A methionine on a helix, flanked by other nonpolar side chains and a polar run of glutamine, glutamate and lysine, marks this site on a muconolactone isomerase domain-containing protein from Bacteroidota. The binder is an antibody Fv. All structures and binding effects described here come from computer prediction, and none from laboratory measurement.

Target: MKRVQVNIINYLNKITNLQELMPKEFAVVGQWKEQGILEHLYVKDDNTGAFLVFKDTDEARVKELISTLPMFKYFDNVVYSSTEMQF

Starting design: VH: QVQLVQSGGGLVQPGGSLRVSCAASGFTLSDYSIDWVRQAPGKGFEWVGRSDRDDDDPTTEYAASVRGRFTISRHTSEDLLYLELNTVKTEDTAVYFCARAPLYDPDSDDPDYASGIWGQGTMVTVSS VL: DIQMTQSPSSVSASVGDRVIITCRASQGIIFLLAWYQQKPGRAPRLLIYDASTLASGVPSRFSGRGSGTEFTLTINSLQPEDFATYYCQQFLRLPLTFGGGTKVEIK

The two are predicted to dock like this:
């Protein structure tokens, strides 16, 4: 089974309007979870970003989706990996 | 001096309407998102809605309990925000606050950016 | 909706005491939590935002800690002016939701 893994580098402590942006960000990722394309979201314990796991899609589509996130302009880096699930 | 100054409110019958206003002083309203929050007598707080600042994708959001009955409107040229309460019910009786969320700027020593600002509150009483 | 559960509902303490107030979220909210103080007939005052960041003008005897689902507000060396009701509030998701409050009474 194929998955697209996303590693977002985003330093939350450097964002000045989190109280405005975070509800908008979580509304978007919540829609992706309801649609079934986003399988998992992990927020890093050190507040430096997140890991996302997408299913039933390809890397090009995932890049498009990630670019629509309200916080996208604050991301320091985004690493995309096309992966094959082993178990 | 940065503050939110409220006016309006008062007594209204069930099914009626009234308007509460929130005036920004010492800052430009168009740069900030504002929440409306209410507190029934002797109770805790309930979020009512949010009016986004002017940007690329501004929205207005409402709590389920008031959606379709209340309207938030911005008059940013006058630094005014209104909450219009329509089709009011007795359970809408509360003190209504407008509030600006704190913004943290690590490059600024301005205490108003880190303070969070609440209006003084406006009492709305819904009674026959 | 994210439920915020606050404890205790009230506490009686003496001047100089340490008071600890706990707030629990029904799901993880990272560090996106604020603490407010409210005195009767007044608007709430922001004490702490982002779980642990002290708001401007707030005395250093107030501190916050926590992340995820469990958060605490600590008042070190309680003062007479600290008589008030304290509320937590999450800002991860709309609707914004508040704890039920903790009334601090001075003996």
């Amino acid at each position: 089974m194929k998955r697209v893994q996303v590693n977002i580098i985003n330093y939350l402590n450097k964002i000045t309007n989190l109280q405005e942006l975070m509800p908008k960000e979580f509304a978007v990722v919540g829609q992706w979870k309801e649609q079934g394309i986003l399988e998992h979201l992990y927020v890093k314990d050190d507040n430096t970003g997140a890991f996302l796991v997408f299913k039933d899609t390809d890397e090009a589509r995932v890049k498009e989706l990630i670019s629509t996130l309200p916080m996208f302009k604050y991301f320091d880096n985004v690493v995309y990996s096309s992966t094959e699930m082993q178990f | 001096q940065v503050q939110l100054v409220q006016s309006g409110g008062g007594l209204v019958q069930p099914g009626g309407s009234l308007r509460v206003s929130c005036a920004a002083s010492g800052f430009t309203l168009s740069d900030y998102s504002i929440d409306w929050v209410r507190q029934a007598p002797g109770k805790g707080f309930e979020w009512v809605g949010r009016s986004d600042r002017d940007d690329d994708d501004p929205t207005t959001e409402y709590a389920a309990s008031v959606r379709g009955r209340f309207t938030i409107s911005r008059h940013t040229s006058e630094d005014l925000l209104y909450l219009e309460l329509n089709t009011v019910k007795t359970e809408d009786t509360a003190v209504y606050f407008c509030a600006r969320a704190p913004l943290y700027d690590p490059d600024s020593d301005d205490p108003d950016y880190a303070s969070g600002i609440w209006g003084q509150g406006t009492m709305v009483t819904v009674s026959s | 909706d994210i439920q915020m559960t606050q404890s205790p509902s009230s506490v009686s303490a003496s001047v100089g005491d340490r008071v600890i107030i706990t707030c629990r979220a029904s799901q993880g909210i990272i560090f996106l939590l604020a603490w407010y103080q409210q005195k009767p007939g007044r608007a709430p005052r922001l004490l702490i935002y982002d779980a642990s960041t002290l708001a401007s003008g707030v005395p250093s005897r107030f501190s916050g800690r926590g992340s995820g689902t469990e958060f605490t507000l600590t008042i070190n060396s309680l003062q007479p002016e600290d008589f008030a009701t304290y509320y937590c509030q999450q800002f991860l998701r709309l609707p914004l939701t508040f704890g039920g409050g903790t009334k601090v009474e001075i003996k």

Numbering is sequential along each chain, without a standard antibody scheme. Binder residues are marked VH or VL, and unmarked residues belong to the target. Each mutant is compared with the template, the best design up to that point.

## Mutant 1: CDR-L1

Q: VL Phe31 rests against the target's Leu12, Leu18 and Asn47. With VL Phe31→Asn, would the binder be expected to hold on more firmly?

A: No, less firmly, and the starting design remains the template. The asparagine only grazes Asn47. A small polar amide probably cannot replace the ring's cover over two leucines.

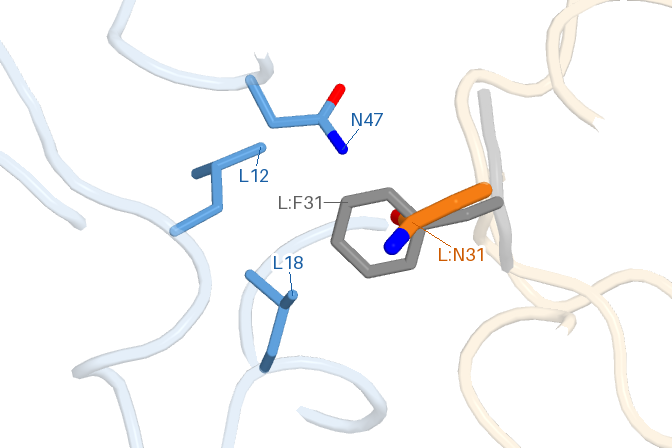
VL Phe31→Asn is shown with the old side chain gray, the new one orange, and target Leu12, Leu18 and Asn47 blue. Only one of the repeated predictions is pictured each time, with dashes for its possible hydrogen bonds; the text follows the consensus of the predictions, so the two can differ.

## Mutant 2: CDR-H1 and CDR-H3

Q: VH Ser33 brushes Glu20, and VH Pro102 lies against Gln19. What is the predicted net effect of VH Ser33→Arg/Pro102→Tyr on binding?

A: A large loss, so neither substitution is kept. No reliable pose emerges. Both side chains grow considerably and may crowd the helix, but this pair cannot separate their effects.

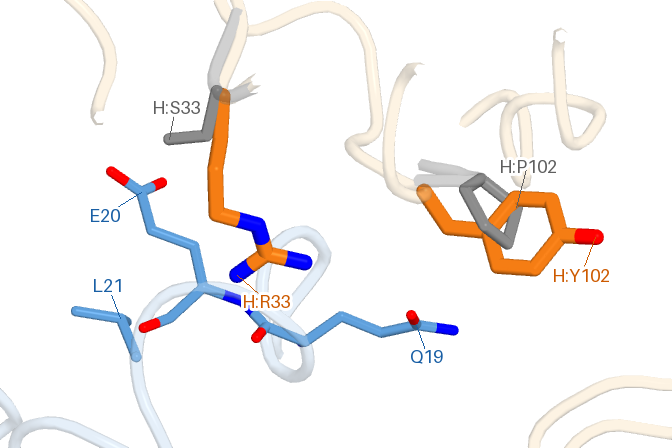
VH Ser33→Arg/Pro102→Tyr is laid onto the template's pose beside Gln19, Glu20 and Leu21.

## Mutant 3: CDR-H3

Q: Is VH Pro102→Leu, which replaces only that proline against Gln19, likely to harm binding?

A: Yes, it is predicted to be harmful, and proline stays. The leucine makes a backbone hydrogen bond to Gln19, but the pose shifts. VH Tyr104 gains Asn13 and Leu18, while the salt bridges from VH Asp52 to Lys24 and VH Arg53 to Glu20 disappear. Proline's rigidity may hold the loop in a shape compatible with those charge pairs.

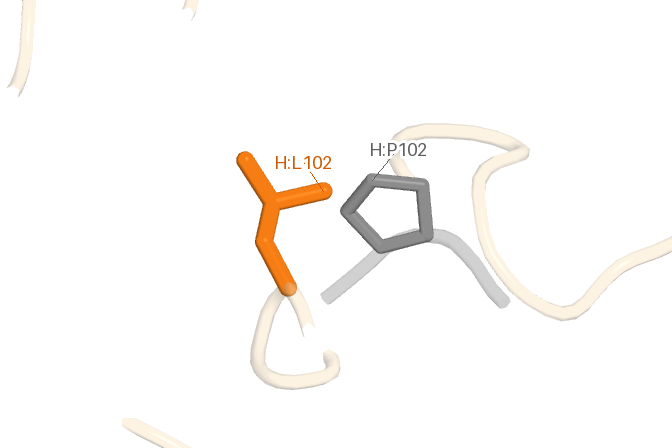
VH Pro102→Leu is shown with the template laid onto the new pose.

## Mutant 4: CDR-H2

Q: VH Asp52 forms a salt bridge with Lys24. Is VH Asp52→Tyr modelled as a poorer binder than the template?

A: No, as an equivalent one, and it is not adopted. Tyrosine lies against Lys24, so packing along the lysine's hydrocarbon stem may offset the lost charge pair.

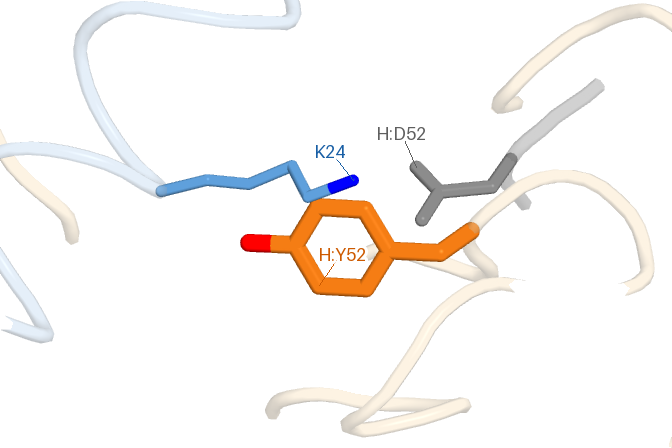
VH Asp52→Tyr is shown beside Lys24.

## Mutant 5: CDR-H3

Q: VH Pro106 just reaches Thr16. Is VH Pro106→Leu predicted to bind more tightly or more loosely?

A: Neither; it does about as well, and the template stands. Leucine finds no lasting target contact, though VH Tyr104 now meets Thr16. This position appears peripheral.

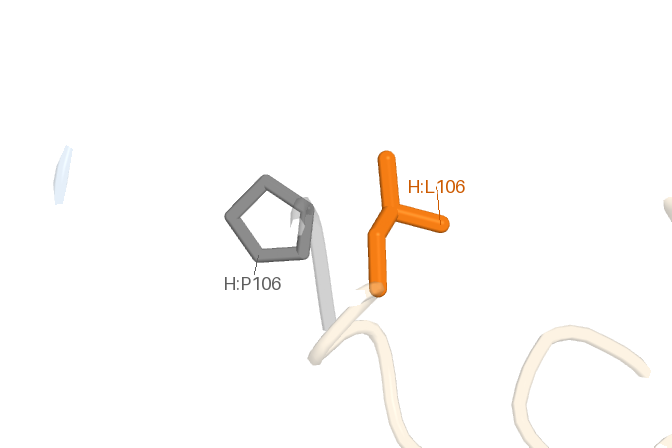
VH Pro106→Leu is shown with the template superposed on the new pose.

## Mutant 6: CDR-L1 and CDR-L3

Q: VL Ile30 contacts Val43, on a strand, and VL Phe91 contacts Gln19. Would VL Ile30→Phe/Phe91→Pro grip the target more firmly?

A: No, the predicted grip is far weaker, and the pair is dropped. The binder cannot be placed with confidence. Proline might distort CDR-L3, or the new ring might crowd Val43, but neither substitution is tested alone.

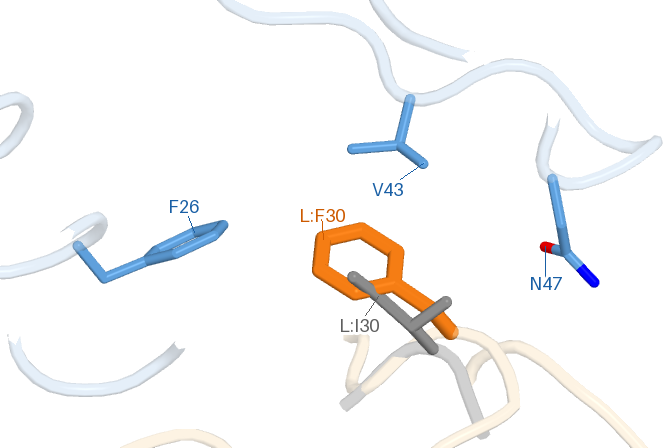
VL Ile30→Phe is shown with Phe26, Val43 and Asn47.

## Mutant 7: CDR-L3

Q: VL Phe91 meets Gln19, while VL Leu92 covers Met22 and Phe26. What net effect does VL Phe91→Leu/Leu92→Phe have?

A: A net gain in predicted binding, and this becomes the template. VL Phe92 keeps Met22 and Phe26, while VL Leu91 only skims Gln19 and Pro23. VL Phe31 gains Asn13 and VL Leu32 gains Gln19, whereas VH Leu103 loses Asn17 and VL Ile30 loses Val43. The benefit may lie in this repacking and cannot be assigned to one substitution.

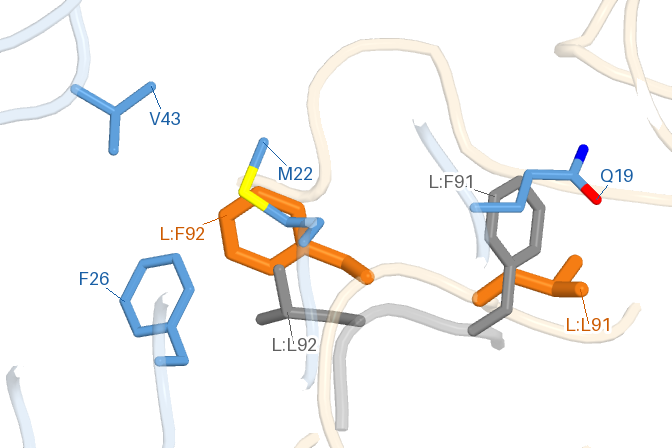
VL Phe91→Leu/Leu92→Phe is shown with Gln19, Met22, Phe26 and Val43.

## Mutant 8: CDR-H1 and CDR-L1

Q: VH Ser33 grazes Glu20, and VL Ile30 now leans on Leu12. Is VH Ser33→Arg/VL Ile30→Val likely to hurt binding?

A: Yes, computed binding weakens, and the template is unchanged. Arginine lies against Glu20, and valine reaches Met22, Phe26 and Val43. The pose shifts, adding VL contacts with Met22 and Pro23 but breaking a salt bridge from VH Asp55 to Lys24 and parting VL Arg93 from Phe26. Such losses may outweigh the new packing.

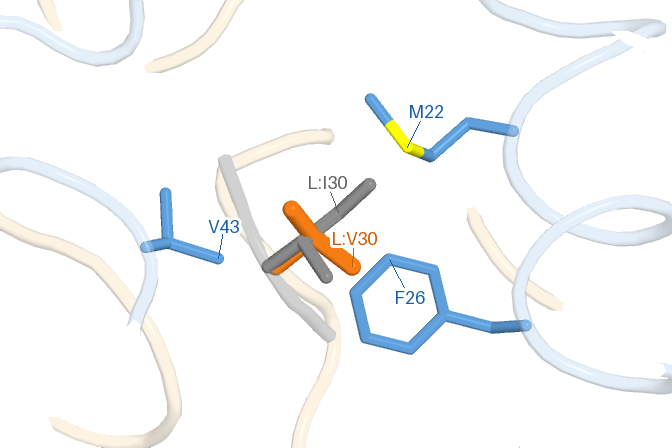
VL Ile30→Val is shown near Met22, Phe26 and Val43, with the template laid onto the new pose.

## Mutant 9: CDR-H3 and CDR-L1

Q: VH Leu103 lightly touches Gln19 and Glu20, and VL Ile30 rests on Leu12. Does VH Leu103→Ser/VL Ile30→Asp make a poorer binder?

A: Yes, it is predicted to be far poorer and is discarded. No dependable pose is found. Burying aspartate among nonpolar residues is plausibly costly, although the serine may also contribute.

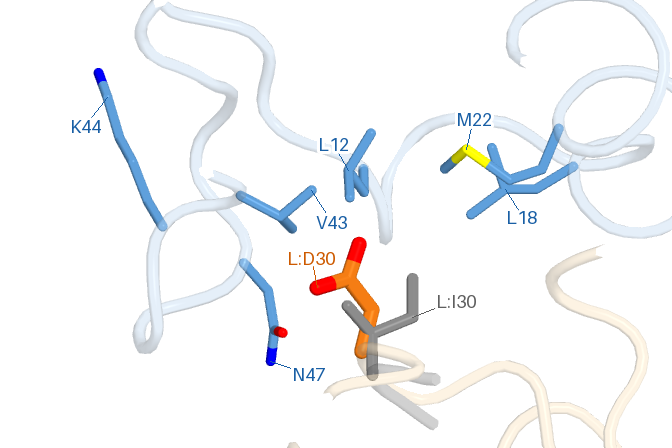
VL Ile30→Asp is shown with target residues including Leu12, Leu18, Met22 and Val43.

## Mutant 10: CDR-L1

Q: VL Leu32 nestles against Leu18, Gln19 and Met22. Should VL Leu32→Ala be expected to bind more tightly or more loosely?

A: Much more loosely, so leucine stays. The modelled complex has no trustworthy arrangement. Trimming the side chain to a methyl probably leaves a gap against the helix.

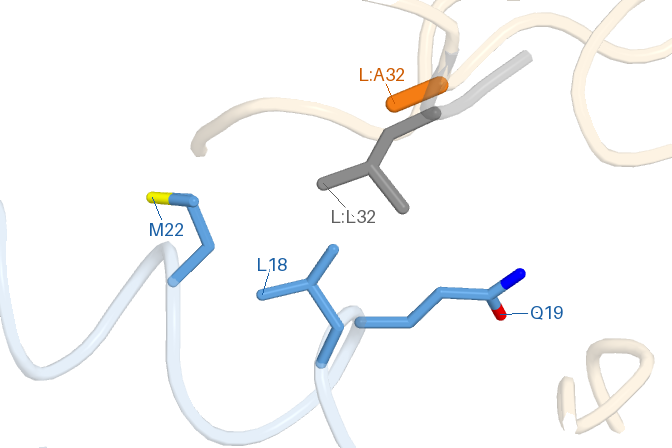
VL Leu32→Ala is shown facing Leu18, Gln19 and Met22.

## Mutant 11: CDR-H3 and CDR-L3

Q: VH Leu103 skims Gln19 and Glu20, and VL Leu91 skims Gln19 and Pro23. Would VH Leu103→Ile/VL Leu91→Phe hold the target more firmly?

A: No, the predicted hold is about the same, and the template is retained. Isoleucine meets Asn17, and the restored phenylalanine regains Gln19. Unless their effects cancel, both positions seem to accept either hydrophobic side chain.

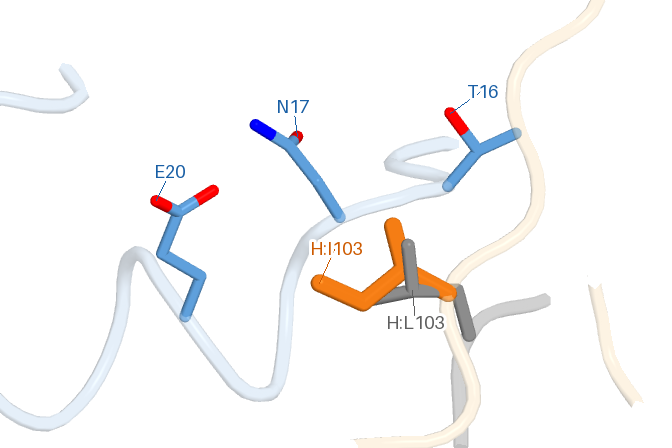
VH Leu103→Ile is shown with Thr16, Asn17 and Glu20.

## Mutant 12: CDR-H3

Q: VH Pro102 now only brushes Gln19. What is the net effect of VH Pro102→Tyr alone?

A: A large loss in predicted binding, and proline is kept. No convincing pose remains. Since leucine also does harm here, the position probably needs proline's compactness or backbone constraint. Tyrosine alone could account for the result of mutant 2.

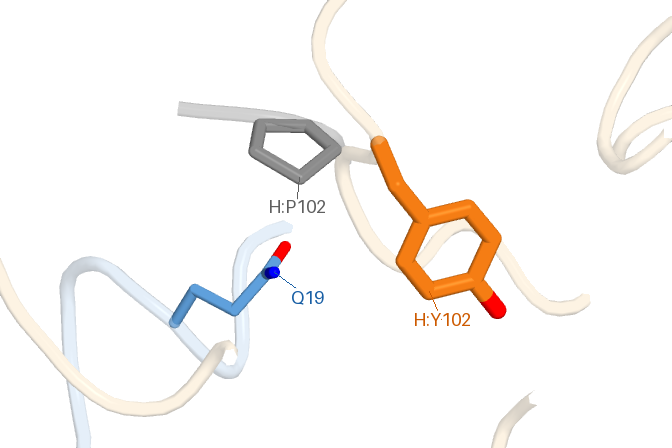
VH Pro102→Tyr is shown beside Gln19.

## Mutant 13: CDR-L3

Q: VL Phe92 sits on Met22 and Phe26. Is VL Phe92→Thr likely to be harmful?

A: No, it is predicted to benefit binding and becomes the template. Threonine keeps both partners. VL Ile30 gains Met22 and Val43, although VL Phe31 loses Asn13 and VH Asp52 approaches the like-charged Glu20. The smaller, branched side chain may let CDR-L1 settle onto the nonpolar patch.

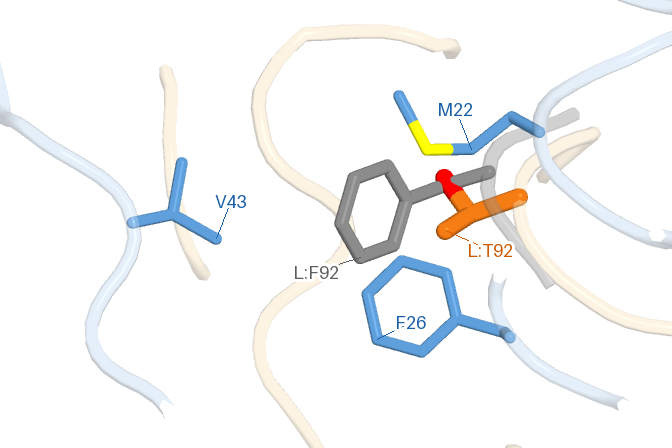
VL Phe92→Thr is shown with Met22, Phe26 and Val43.

## Mutant 14: CDR-L3

Q: VL Leu94 rests on Pro23. Is VL Leu94→Phe a poorer binder than the template?

A: No, it is modelled as a better one and is carried forward. The ring spans Pro23 and Lys24. VL Leu96 also reaches Pro23, and VH Asp57 gains a backbone hydrogen bond to Lys24. A broad aromatic face probably suits the proline ring and lysine stem.

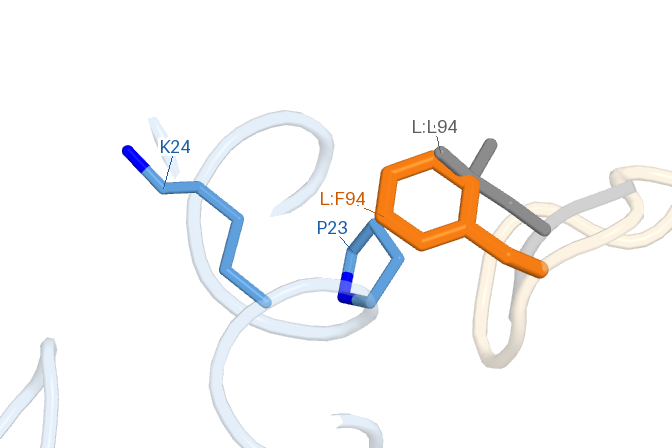
VL Leu94→Phe is shown with Pro23 and Lys24.

## Mutant 15: CDR-L1

Q: VL Ile30 covers Met22, Phe26 and Val43, and VL Phe31 covers Leu12, Leu18 and Asn47. Is VL Ile30→Asn/Phe31→Ile predicted to tighten or loosen binding?

A: To loosen it greatly, so the template stays. The binder's placement becomes uncertain. A polar amide and a missing ring probably weaken hydrophobic packing, though their shares are unknown.

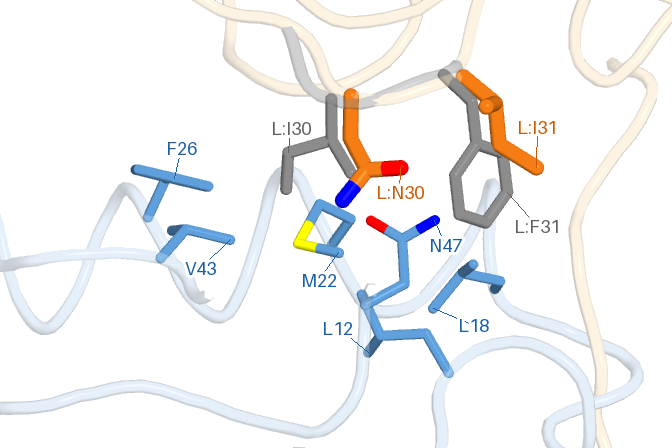
VL Ile30→Asn/Phe31→Ile is laid onto the template's pose near Leu12, Leu18, Met22, Phe26, Val43 and Asn47.

## What this target wants

The best design carries VL Phe91→Leu/Leu92→Thr/Leu94→Phe, with VH unchanged. It has a confidently modelled interface and is predicted to bind far better than the start.

Final design: VH: QVQLVQSGGGLVQPGGSLRVSCAASGFTLSDYSIDWVRQAPGKGFEWVGRSDRDDDDPTTEYAASVRGRFTISRHTSEDLLYLELNTVKTEDTAVYFCARAPLYDPDSDDPDYASGIWGQGTMVTVSS VL: DIQMTQSPSSVSASVGDRVIITCRASQGIIFLLAWYQQKPGRAPRLLIYDASTLASGVPSRFSGRGSGTEFTLTINSLQPEDFATYYCQQLTRFPLTFGGGTKVEIK

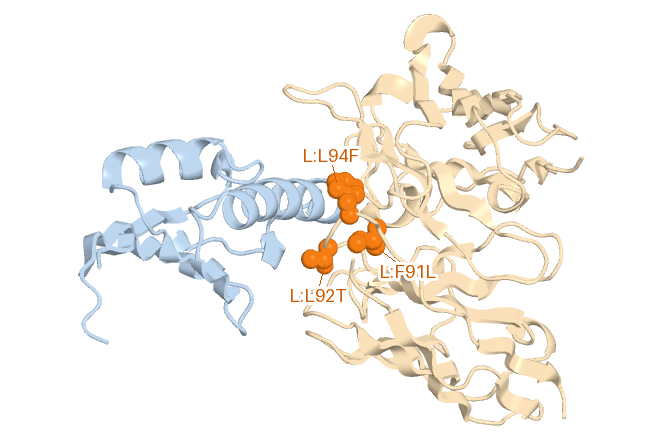
The final complex shows the target pale blue and the binder pale orange, with side chains that differ from the start as orange spheres.

The predictions favor hydrophobic cover from VL Ile30, Phe31 and Leu32 over the target's Leu12, Leu18, Met22, Phe26 and Val43. They prefer a compact threonine at VL 92, against Met22 and Phe26, and an aromatic ring at VL 94, across Pro23 and Lys24.

On the polar side, the favored design hydrogen bonds to Gln19 through VH Arg50 and VL Asp50. It pairs VH Arg53 with Glu20, and VH Asp52 and VH Asp55 with Lys24, although tyrosine serves about as well at VH 52. VH 106 tolerates leucine, and VH 103 and VL 91 seem open to hydrophobic exchanges.

The predictions argue against bulky replacements for VH Pro102, shrinking VL Leu32 and making VL Phe31 small and polar. Polar or charged residues at VL 30 also look unfavorable, though that evidence comes only from paired substitutions.